# Antibody variants against a DUF1488 domain-containing protein

A largely helical site on this DUF1488 domain-containing protein from Gammaproteobacteria posed a mixed chemical problem. Aromatic and aliphatic side chains lay beside acids, hydroxyls and amides, so an antibody had to cover greasy surface without leaving polar groups stripped of water and unpaired.

Target sequence: MEFEDAASWDDKFSGVKFAAKAAGKRYIFAVSRSALIDFFQTADTKEQAFLNFEENRSRFERLATRRVVEEKLPHDDGPIVITYLICIEYQL

Starting antibody Fv: VH: EVQLVQSGAEVKKPGESLKISCKGSGYTSTILLIGWVRQMPGKGLEWMGIIDLDESDTKYSPSFQGQVTISADKSITTAYLQWSSLKASDTAMYYCARLFGAPPRITVKLWGQGTLVTVSS VL: DIVMTQTPLSSPVTLGQPASISCRSSQSLLNGTGYYTLSWLQQRPGQPPRLLIYEASNRASGVPDRFSGSGAGTDFTLKISRVEAEDVGVYYCMQLSLGHSTFGGGTKVEIK

Modelled complex:
Amino acid sequence: MEFEDAASWDDKFSGVKFAAKAAGKRYIFAVSRSALIDFFQTADTKEQAFLNFEENRSRFERLATRRVVEEKLPHDDGPIVITYLICIEYQL
Amino acid sequence: EVQLVQSGAEVKKPGESLKISCKGSGYTSTILLIGWVRQMPGKGLEWMGIIDLDESDTKYSPSFQGQVTISADKSITTAYLQWSSLKASDTAMYYCARLFGAPPRITVKLWGQGTLVTVSS
Amino acid sequence: DIVMTQTPLSSPVTLGQPASISCRSSQSLLNGTGYYTLSWLQQRPGQPPRLLIYEASNRASGVPDRFSGSGAGTDFTLKISRVEAEDVGVYYCMQLSLGHSTFGGGTKVEIK
């Protein structure tokens, strides 16, 4: 998958959204605040959560790729959510 | 001090519904991961599934998928285990357990006292 | 699913003598960061389970040092160096994989 550089905080979702392209299709991913704060055991702020994503971005990109491939997830059924339990299951 | 307090013992008939609870108390604002474990009379421990109370995200053991419902009420730090139609084979002790720590170092450290469910006609 | 096989099923032990319990998993329990997801639990008669050992070899708080865990890969051992009357109960190994966590069948330790 070819990941786009941009990532942003989504207030409604309360987490970080990022995207990738593969085979002409665009996939949107959303990492929950819980995944970002509790997995890395940091202060519970939007700013710290976003920093946790940026510092560990390659790990989230690998996880996102594995999920799409292994679960055969569609590109057009809304954001693919990465929860705390998903991080543990996929050994982030 | 962190504790898990389960609802009291239940005596039910086949076909009846049931919802038992596991309430966390004394914990801070840390994410609460609650697992459910079954122990049939004279048998070993069986993992049923887990819930993240904050996200209401659940993961069931394959043999329990579709057999029970795990749910939560975050506002009162409570996890639930429920059946829509009990069977005699559901007679067992049910424990809740809390997972602690940060990956990769997560442990099952805290256990509830158990809820005995007896289903007989 | 990861199958956990415990041996023996029953371990009658003379008071003060050692006991050794084996647990074998159907696949490696080493996670991607180098830690084992293997725990040992004790269940005394009429009580809920109690954590003894986590990450294969770390004693939980309040667990006496006569309990020790060891092993790697797929083969793990719980040892009790000198069995005391309070050690009577059933011991379980457990692999911790959320939603797919599994237990060994249990080993009953009793005084003969």
């Amino acid at each position: 998958m070819e990941f786009e550089d941009a990532a942003s905080w989504d207030d409604k979702f309360s987490g970080v959204k990022f995207a990738a392209k593969a085979a002409g299709k665009r996939y949107i991913f959303a990492v929950s605040r819980s995944a970002l704060i509790d997995f890395f055991q940091t202060a519970d702020t939007k700013e710290q959560a976003f920093l946790n994503f940026e510092e560990n971005r390659s790990r989230f990109e690998r996880l996102a790729t594995r999920r799409v491939v292994e679960e055969k997830l569609p590109h057009d059924d809304g954001p693919i959510v990465i929860t705390y339990l998903i991080c543990i299951e996929y050994q982030l | 001090e962190v504790q898990l307090v389960q609802s009291g013992a239940e005596v039910k008939k086949p076909g009846e519904s049931l919802k038992i609870s596991c309430k966390g108390s004394g914990y801070t604002s840390t994410i609460l991961l609650i697992g459910w474990v079954r122990q049939m009379p004279g048998k070993g421990l069986e993992w049923m599934g887990i819930i993240d109370l904050d996200e209401s995200d659940t993961k069931y053991s394959p043999s329990f998928q579709g057999q029970v419902t795990i749910s939560a009420d975050k506002s009162i730090t409570t996890a639930y285990l429920q059946w829509s139609s009990l069977k005699a084979s559901d007679t067992a002790m049910y424990y809740c357990a809390r997972l602690f720590g940060a990956p990769p170092r997560i442990t099952v450290k805290l256990w509830g006292q158990g809820t005995l469910v007896t289903v007989s006609s | 699913d990861i199958v956990m096989t415990q041996t023996p099923l029953s371990s009658p032990v003379t008071l003060g003598q050692p006991a050794s319990i084996s647990c074998r998993s159907s696949q490696s329990l080493l996670n991607g960061t180098g830690y084992y997801t293997l725990s040992w639990l004790q269940q005394r008669p009429g009580q809920p389970p109690r954590l003894l050992i986590y990450e294969a070899s770390n004693r939980a708080s309040g667990v006496p040092d006569r309990f020790s865990g060891s092993g790697a890969g797929t083969d793990f051992t719980l040892k009790i160096s000198r069995v005391e009357a309070e050690d009577v109960g059933v011991y379980y190994c457990m692999q911790l994989s959320l939603g797919h966590s599994t237990f060994g069948g249990g080993t009953k330790v009793e005084i003969k």

All structures and binding outcomes here were predicted from modeled complexes, not measured. HC and LC mark the antibody's heavy and light chains, and numbering is sequential along each chain. The starting design, which had no reliable binding pose, served as the first lead.

## 1. HC Asp57→Lys

HC Asp57→Lys underperformed the starting design in silico. The mutation reversed a charge in CDR-H2, but neither antibody could be placed confidently on the target, so contacts could not explain the loss.

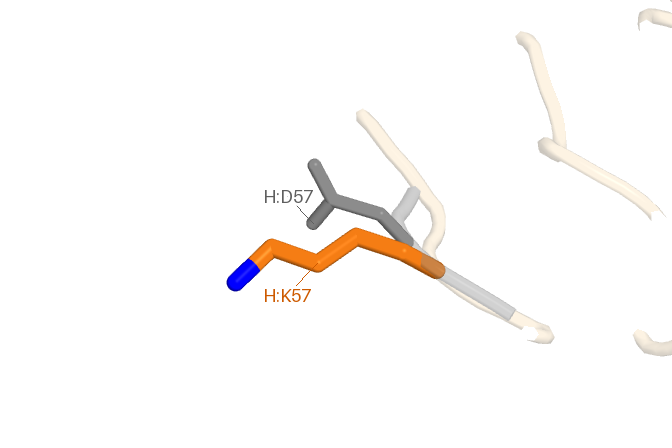
HC Asp57→Lys, with the old binder laid onto the new pose, the old side chain gray and the new one orange; target residues, blue in the close-ups, are too distant to appear here. Here and below, any dashes link polar atoms that lie close in one sampled model; the description keeps to bonds found in a majority of the models.

## 2. HC Ile31→Asn + HC Asp57→Met

With HC Ile31→Asn + HC Asp57→Met, predicted binding was reduced. CDR-H1 became more polar and CDR-H2 lost an acid, while the pose stayed uncertain. Neither mutation could be blamed individually, and the starting design remained the current lead.

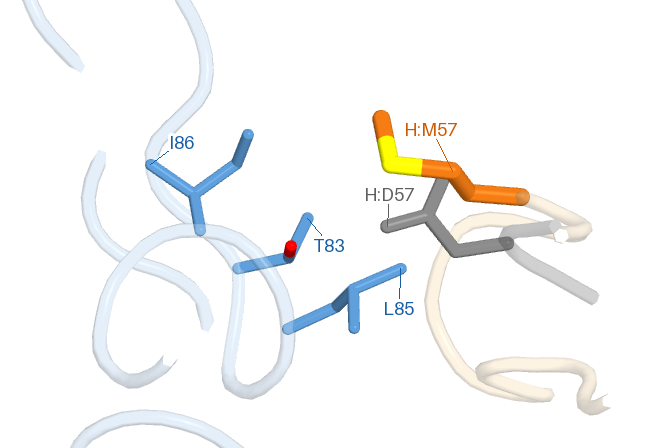
HC Asp57→Met with target Thr83, Leu85 and Ile86.

## 3. HC Glu55→Asn

HC Glu55→Asn was predicted to stabilize the complex, and this variant became the current lead. A credible pose emerged, in which the shorter, neutral CDR-H2 side chain grazed target Ser32, Ser34 and Thr83. Such faint contacts did not account for the gain.

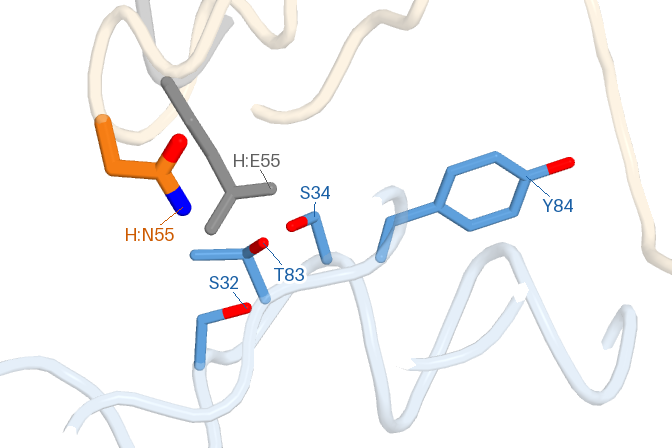
HC Glu55→Asn with target Ser32, Ser34, Thr83 and Tyr84.

## 4. HC Gly101→Ile

Predicted binding fell sharply with HC Gly101→Ile. In the current lead, the backbone of this CDR-H3 glycine hydrogen-bonded to target Tyr84; with isoleucine, the pose became unreliable. A branched side chain may have crowded the site or disfavored the backbone shape behind that bond.

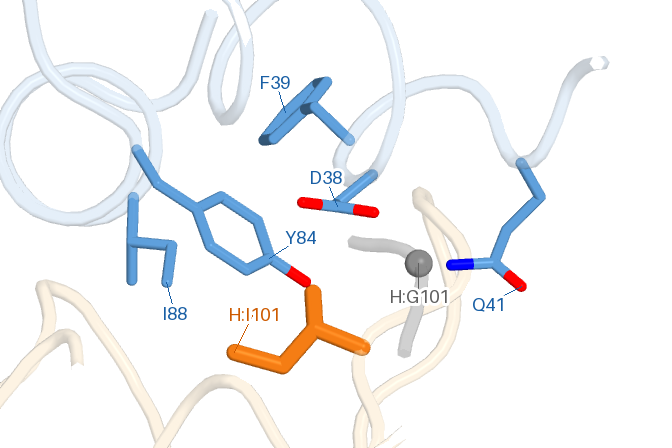
HC Gly101→Ile with target Asp38, Phe39, Gln41, Tyr84 and Ile88.

## 5. HC Leu32→Asn + HC Ile106→Phe

The pair HC Leu32→Asn + HC Ile106→Phe underperformed by a wide margin in silico. HC Leu32 in CDR-H1 had brushed target Asp38, and HC Ile106 in CDR-H3 had just reached target Tyr84 and Ile88. The variant had no dependable pose. The larger ring may have fitted poorly, but its effect could not be separated from the asparagine's.

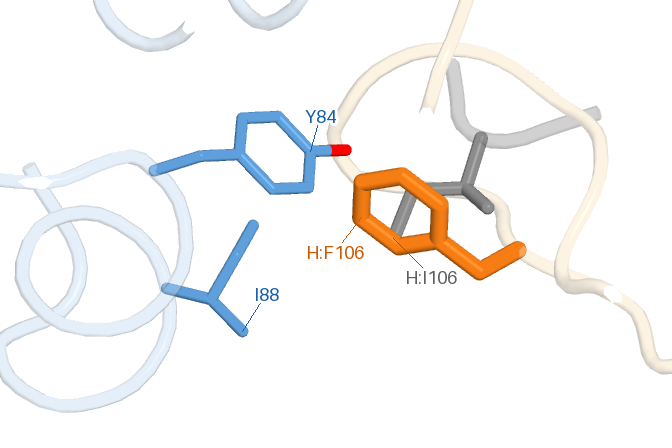
HC Ile106→Phe with target Tyr84 and Ile88.

## 6. HC Ile31→Gln + HC Arg98→Tyr

Together, HC Ile31→Gln + HC Arg98→Tyr were predicted to destabilize the complex. HC Ile31 had rested against target Arg33, whereas HC Arg98, at the base of CDR-H3, had made no persistent target contact. The variant's placement was uncertain, leaving both lost packing and altered loop support as possible causes.

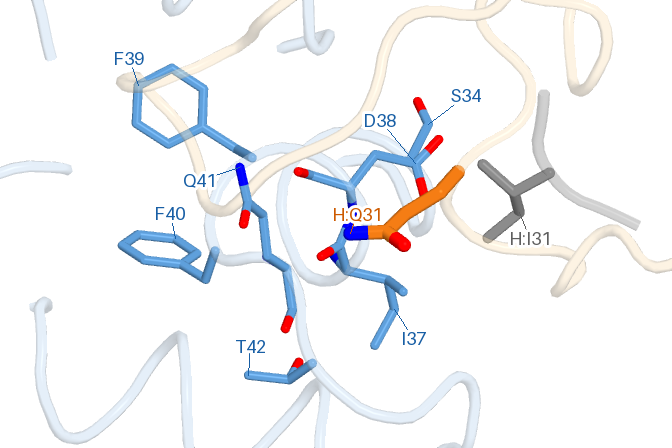
HC Ile31→Gln, with the variant laid onto the earlier design's pose and target residues including Ser34, Ile37, Asp38 and Phe39.

## 7. HC Ala102→Trp

HC Ala102→Trp greatly reduced predicted binding. The small CDR-H3 alanine had sat against target Phe39, and no convincing pose survived its replacement. Although tryptophan can pair well with another aromatic ring, there was probably too little room for it here.

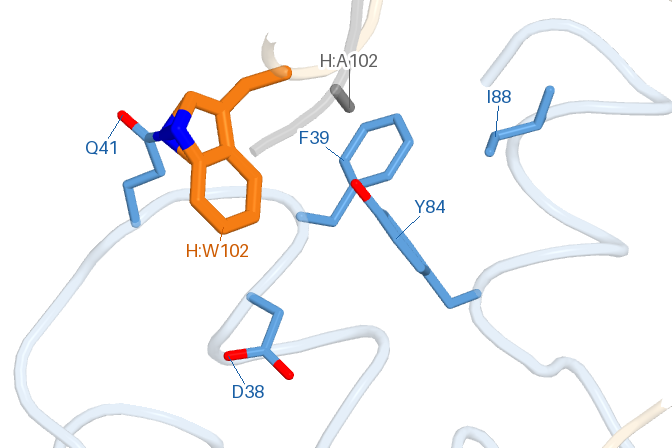
HC Ala102→Trp with target Asp38, Phe39, Gln41, Tyr84 and Ile88.

## 8. LC Gly32→Asn

LC Gly32→Asn left predicted binding essentially unchanged. The CDR-L1 glycine had only skimmed target Gln91, while asparagine lay against that residue and hydrogen-bonded to it. An exposed hydrogen bond may do little more than replace one with water. The current lead still carried only HC Glu55→Asn.

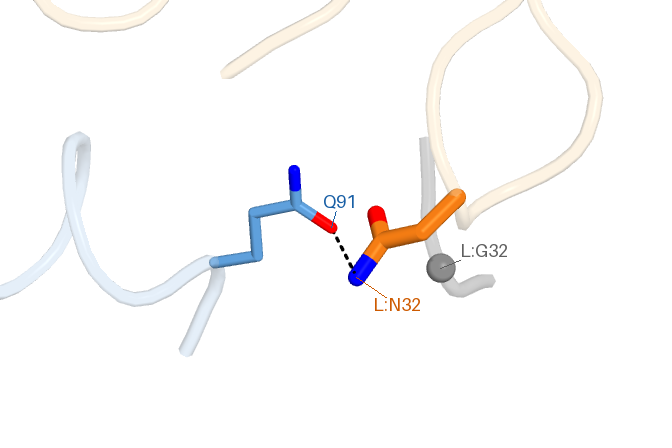
LC Gly32→Asn with target Gln91.

## 9. HC Asn55→Glu + HC Pro103→Gly

The variant with HC Asn55→Glu + HC Pro103→Gly outperformed the current lead in silico and replaced it. Where asparagine had made glancing contacts, HC Glu55 hydrogen-bonded to target Ser32 and the Tyr84 backbone and pressed against Ser34 and Thr83. In CDR-H3, proline's packing against target Ile88 gave way to a hydrogen bond between the HC Gly103 backbone and target Tyr84.

The pose also shifted. HC Ile31 gained contact with target Asp38 and Tyr84, and HC Leu33 moved from target Tyr84 to Leu85. Hydrogen bonds from HC Asp52 to target Ser34 and from HC Gly101 to target Tyr84 were lost.

Because glutamate was the original residue at HC position 55, this lead differed from the start only by HC Pro103→Gly. The glycine therefore accounted for the advantage over the start, perhaps by letting the loop settle into a pose that also suited glutamate.

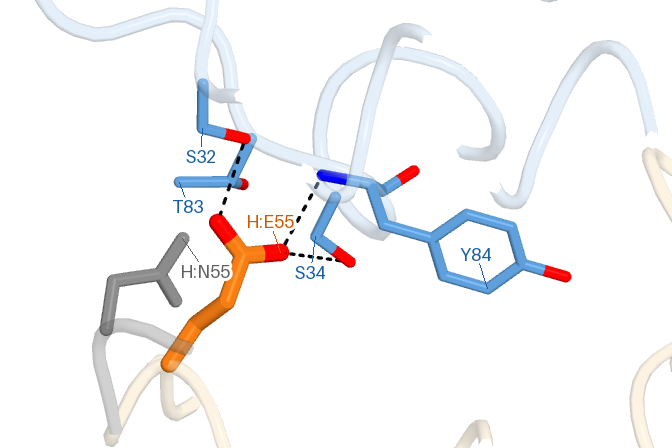
HC Asn55→Glu with target Ser32, Ser34, Thr83 and Tyr84.

## 10. HC Gly103→Asn

HC Gly103→Asn was predicted to destabilize the complex severely. The pose in which the glycine backbone bonded to target Tyr84 gave way to an uncertain one. Asparagine tolerates some glycine-like backbone angles, but even its modest side chain may have been too much here.

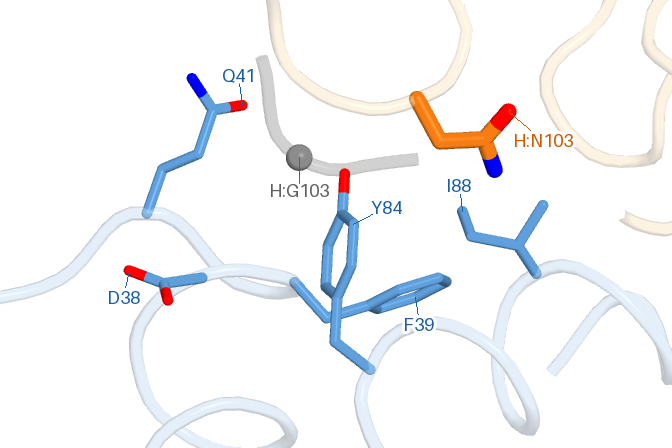
HC Gly103→Asn, with the variant laid onto the earlier design's pose, alongside target Asp38, Phe39, Gln41, Tyr84 and Ile88.

## 11. HC Gly103→Tyr

With HC Gly103→Tyr, predicted binding was also much reduced. Again there was no trustworthy pose to preserve the backbone bond to target Tyr84. Since proline, asparagine and tyrosine all trailed glycine, small size or backbone freedom seemed to matter most at this position.

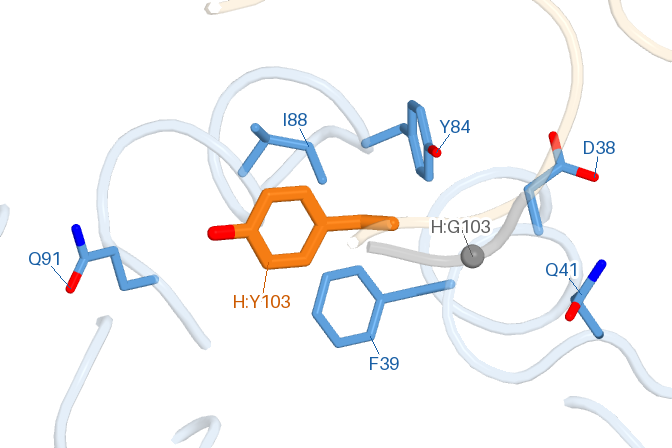
HC Gly103→Tyr with target Asp38, Phe39, Gln41, Tyr84, Ile88 and Gln91.

## 12. LC Gly32→Asn

On the lead carrying HC Glu55 and HC Gly103, LC Gly32→Asn improved predicted binding and was carried forward. Glycine had scarcely met target Gln91. Asparagine nestled against it, bonded to it through its own backbone, and formed hydrogen bonds to the target backbone at Gln91 and Leu92. The same mutation had been neutral in variant 8, suggesting that the shifted pose brought these backbone groups within reach.

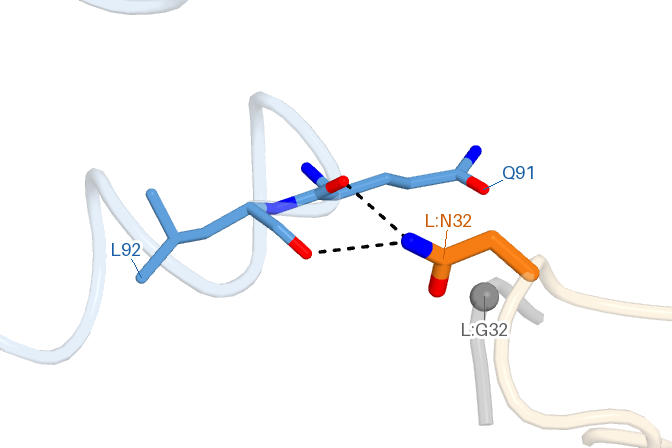
LC Gly32→Asn with target Gln91 and Leu92.

## 13. HC Glu55→Ile

In silico, HC Glu55→Ile underperformed the current lead. Isoleucine kept contact with target Thr83 but gave up the packing against Ser34 and the hydrogen bonds to Ser32 and the Tyr84 backbone. HC Leu33 and HC Asp52 left target Leu85 for Tyr84 and Ser34, respectively, and HC Ala102 reached target Gln41. These rearrangements apparently did not compensate. With asparagine favored in one background and glutamate in this one, the position seemed to suit a polar side chain.

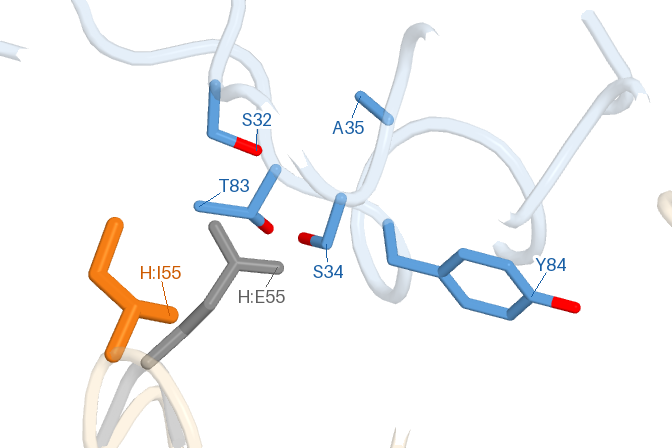
HC Glu55→Ile with target Ser32, Ser34, Ala35, Thr83 and Tyr84.

## 14. HC Leu32→Lys

HC Leu32→Lys was predicted to stabilize the complex and joined the current lead. The CDR-H1 leucine had had no lasting target contact in this pose. Lysine formed a salt bridge with target Asp38, hydrogen-bonded to Ser34 and lay against Asp38 and Tyr84. Its long hydrocarbon stem and charged tip plausibly suited a spot where an aromatic ring adjoined an acid.

The gain came even though HC Ile31 lost contact with target Asp38 and Tyr84, and HC Asp54 drew close to the like-charged Asp38. HC Leu33 also switched from target Leu85 to Tyr84.

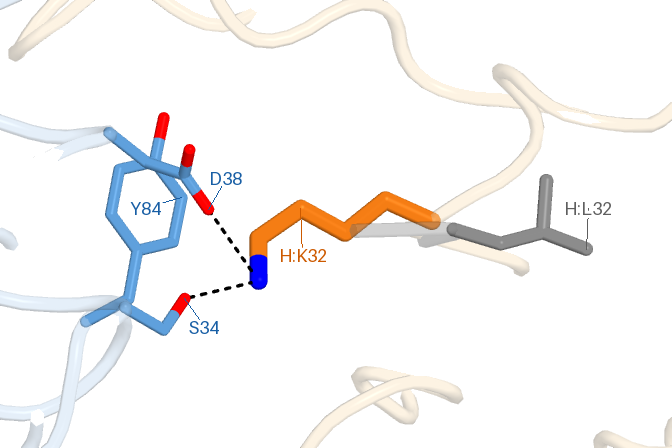
HC Leu32→Lys with target Ser34, Asp38 and Tyr84.

## 15. HC Lys32→Val

Predicted binding was reduced by HC Lys32→Val, so lysine stayed. Valine kept none of the contacts with target Ser34, Asp38 and Tyr84. HC Ile31 and HC Leu33 regained their earlier packing, and HC Asp54 no longer crowded target Asp38, yet this was not enough. Both leucine and valine trailed lysine, pointing to its reach and charge as the likely advantage.

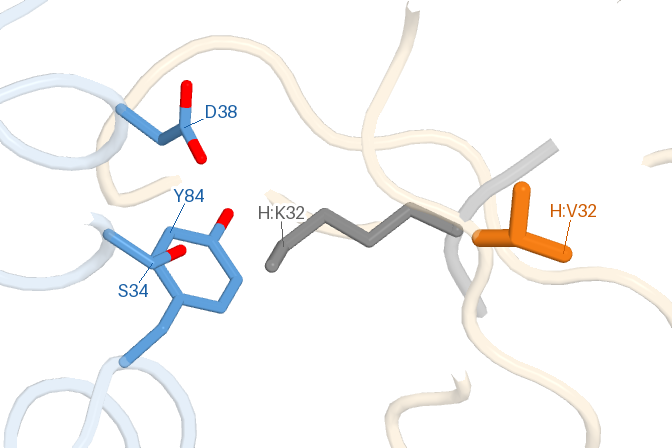
HC Lys32→Val with target Ser34, Asp38 and Tyr84.

## The overall best design

Variant 14 ranked highest and far outperformed the start in silico, with a confidently modeled interface. Its net mutations were HC Leu32→Lys + HC Pro103→Gly + LC Gly32→Asn.

Final sequence: VH: EVQLVQSGAEVKKPGESLKISCKGSGYTSTIKLIGWVRQMPGKGLEWMGIIDLDESDTKYSPSFQGQVTISADKSITTAYLQWSSLKASDTAMYYCARLFGAGPRITVKLWGQGTLVTVSS VL: DIVMTQTPLSSPVTLGQPASISCRSSQSLLNNTGYYTLSWLQQRPGQPPRLLIYEASNRASGVPDRFSGSGAGTDFTLKISRVEAEDVGVYYCMQLSLGHSTFGGGTKVEIK

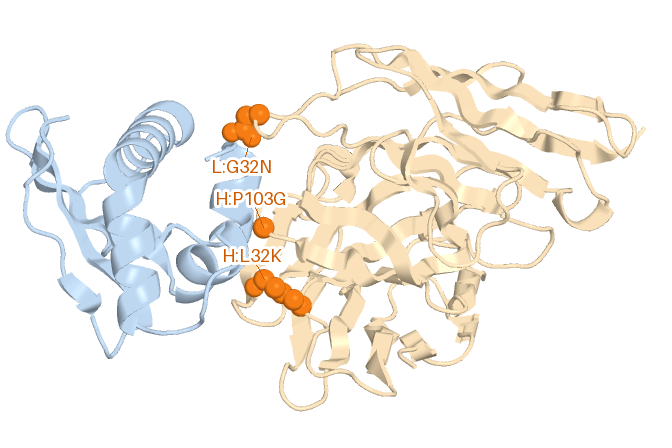
The whole final complex, with the target pale blue, the binder pale orange and the side chains that differ from the start as orange spheres.

## What this target wants from a binder

The predictions favored a covered hydrophobic center with well-matched polar contacts around it. HC Leu33 covered target Tyr84, HC Ile50 met Leu85, HC Pro104 met Phe39 and HC Ile106 met Ile88, while LC Leu98 spanned target Leu85, Ile88 and Glu89. HC Asp57 hydrogen-bonded to target Thr83, and HC Lys59 formed a salt bridge with target Glu89. These contacts were modeled, but not individually tested in the final pose.

The clearest predicted preferences were a long, positive side chain at HC 32 for target Asp38, and glycine at HC 103 for a backbone bond to target Tyr84. With that glycine in place, the models favored glutamate at HC 55 for target Ser32 and the Tyr84 backbone, and asparagine at LC 32 for target Gln91 and Leu92.

The predictions disfavored added bulk at HC 101 to 103, aliphatic residues at HC 32 or HC 55, and, in the starting background, charge reversal at HC 57.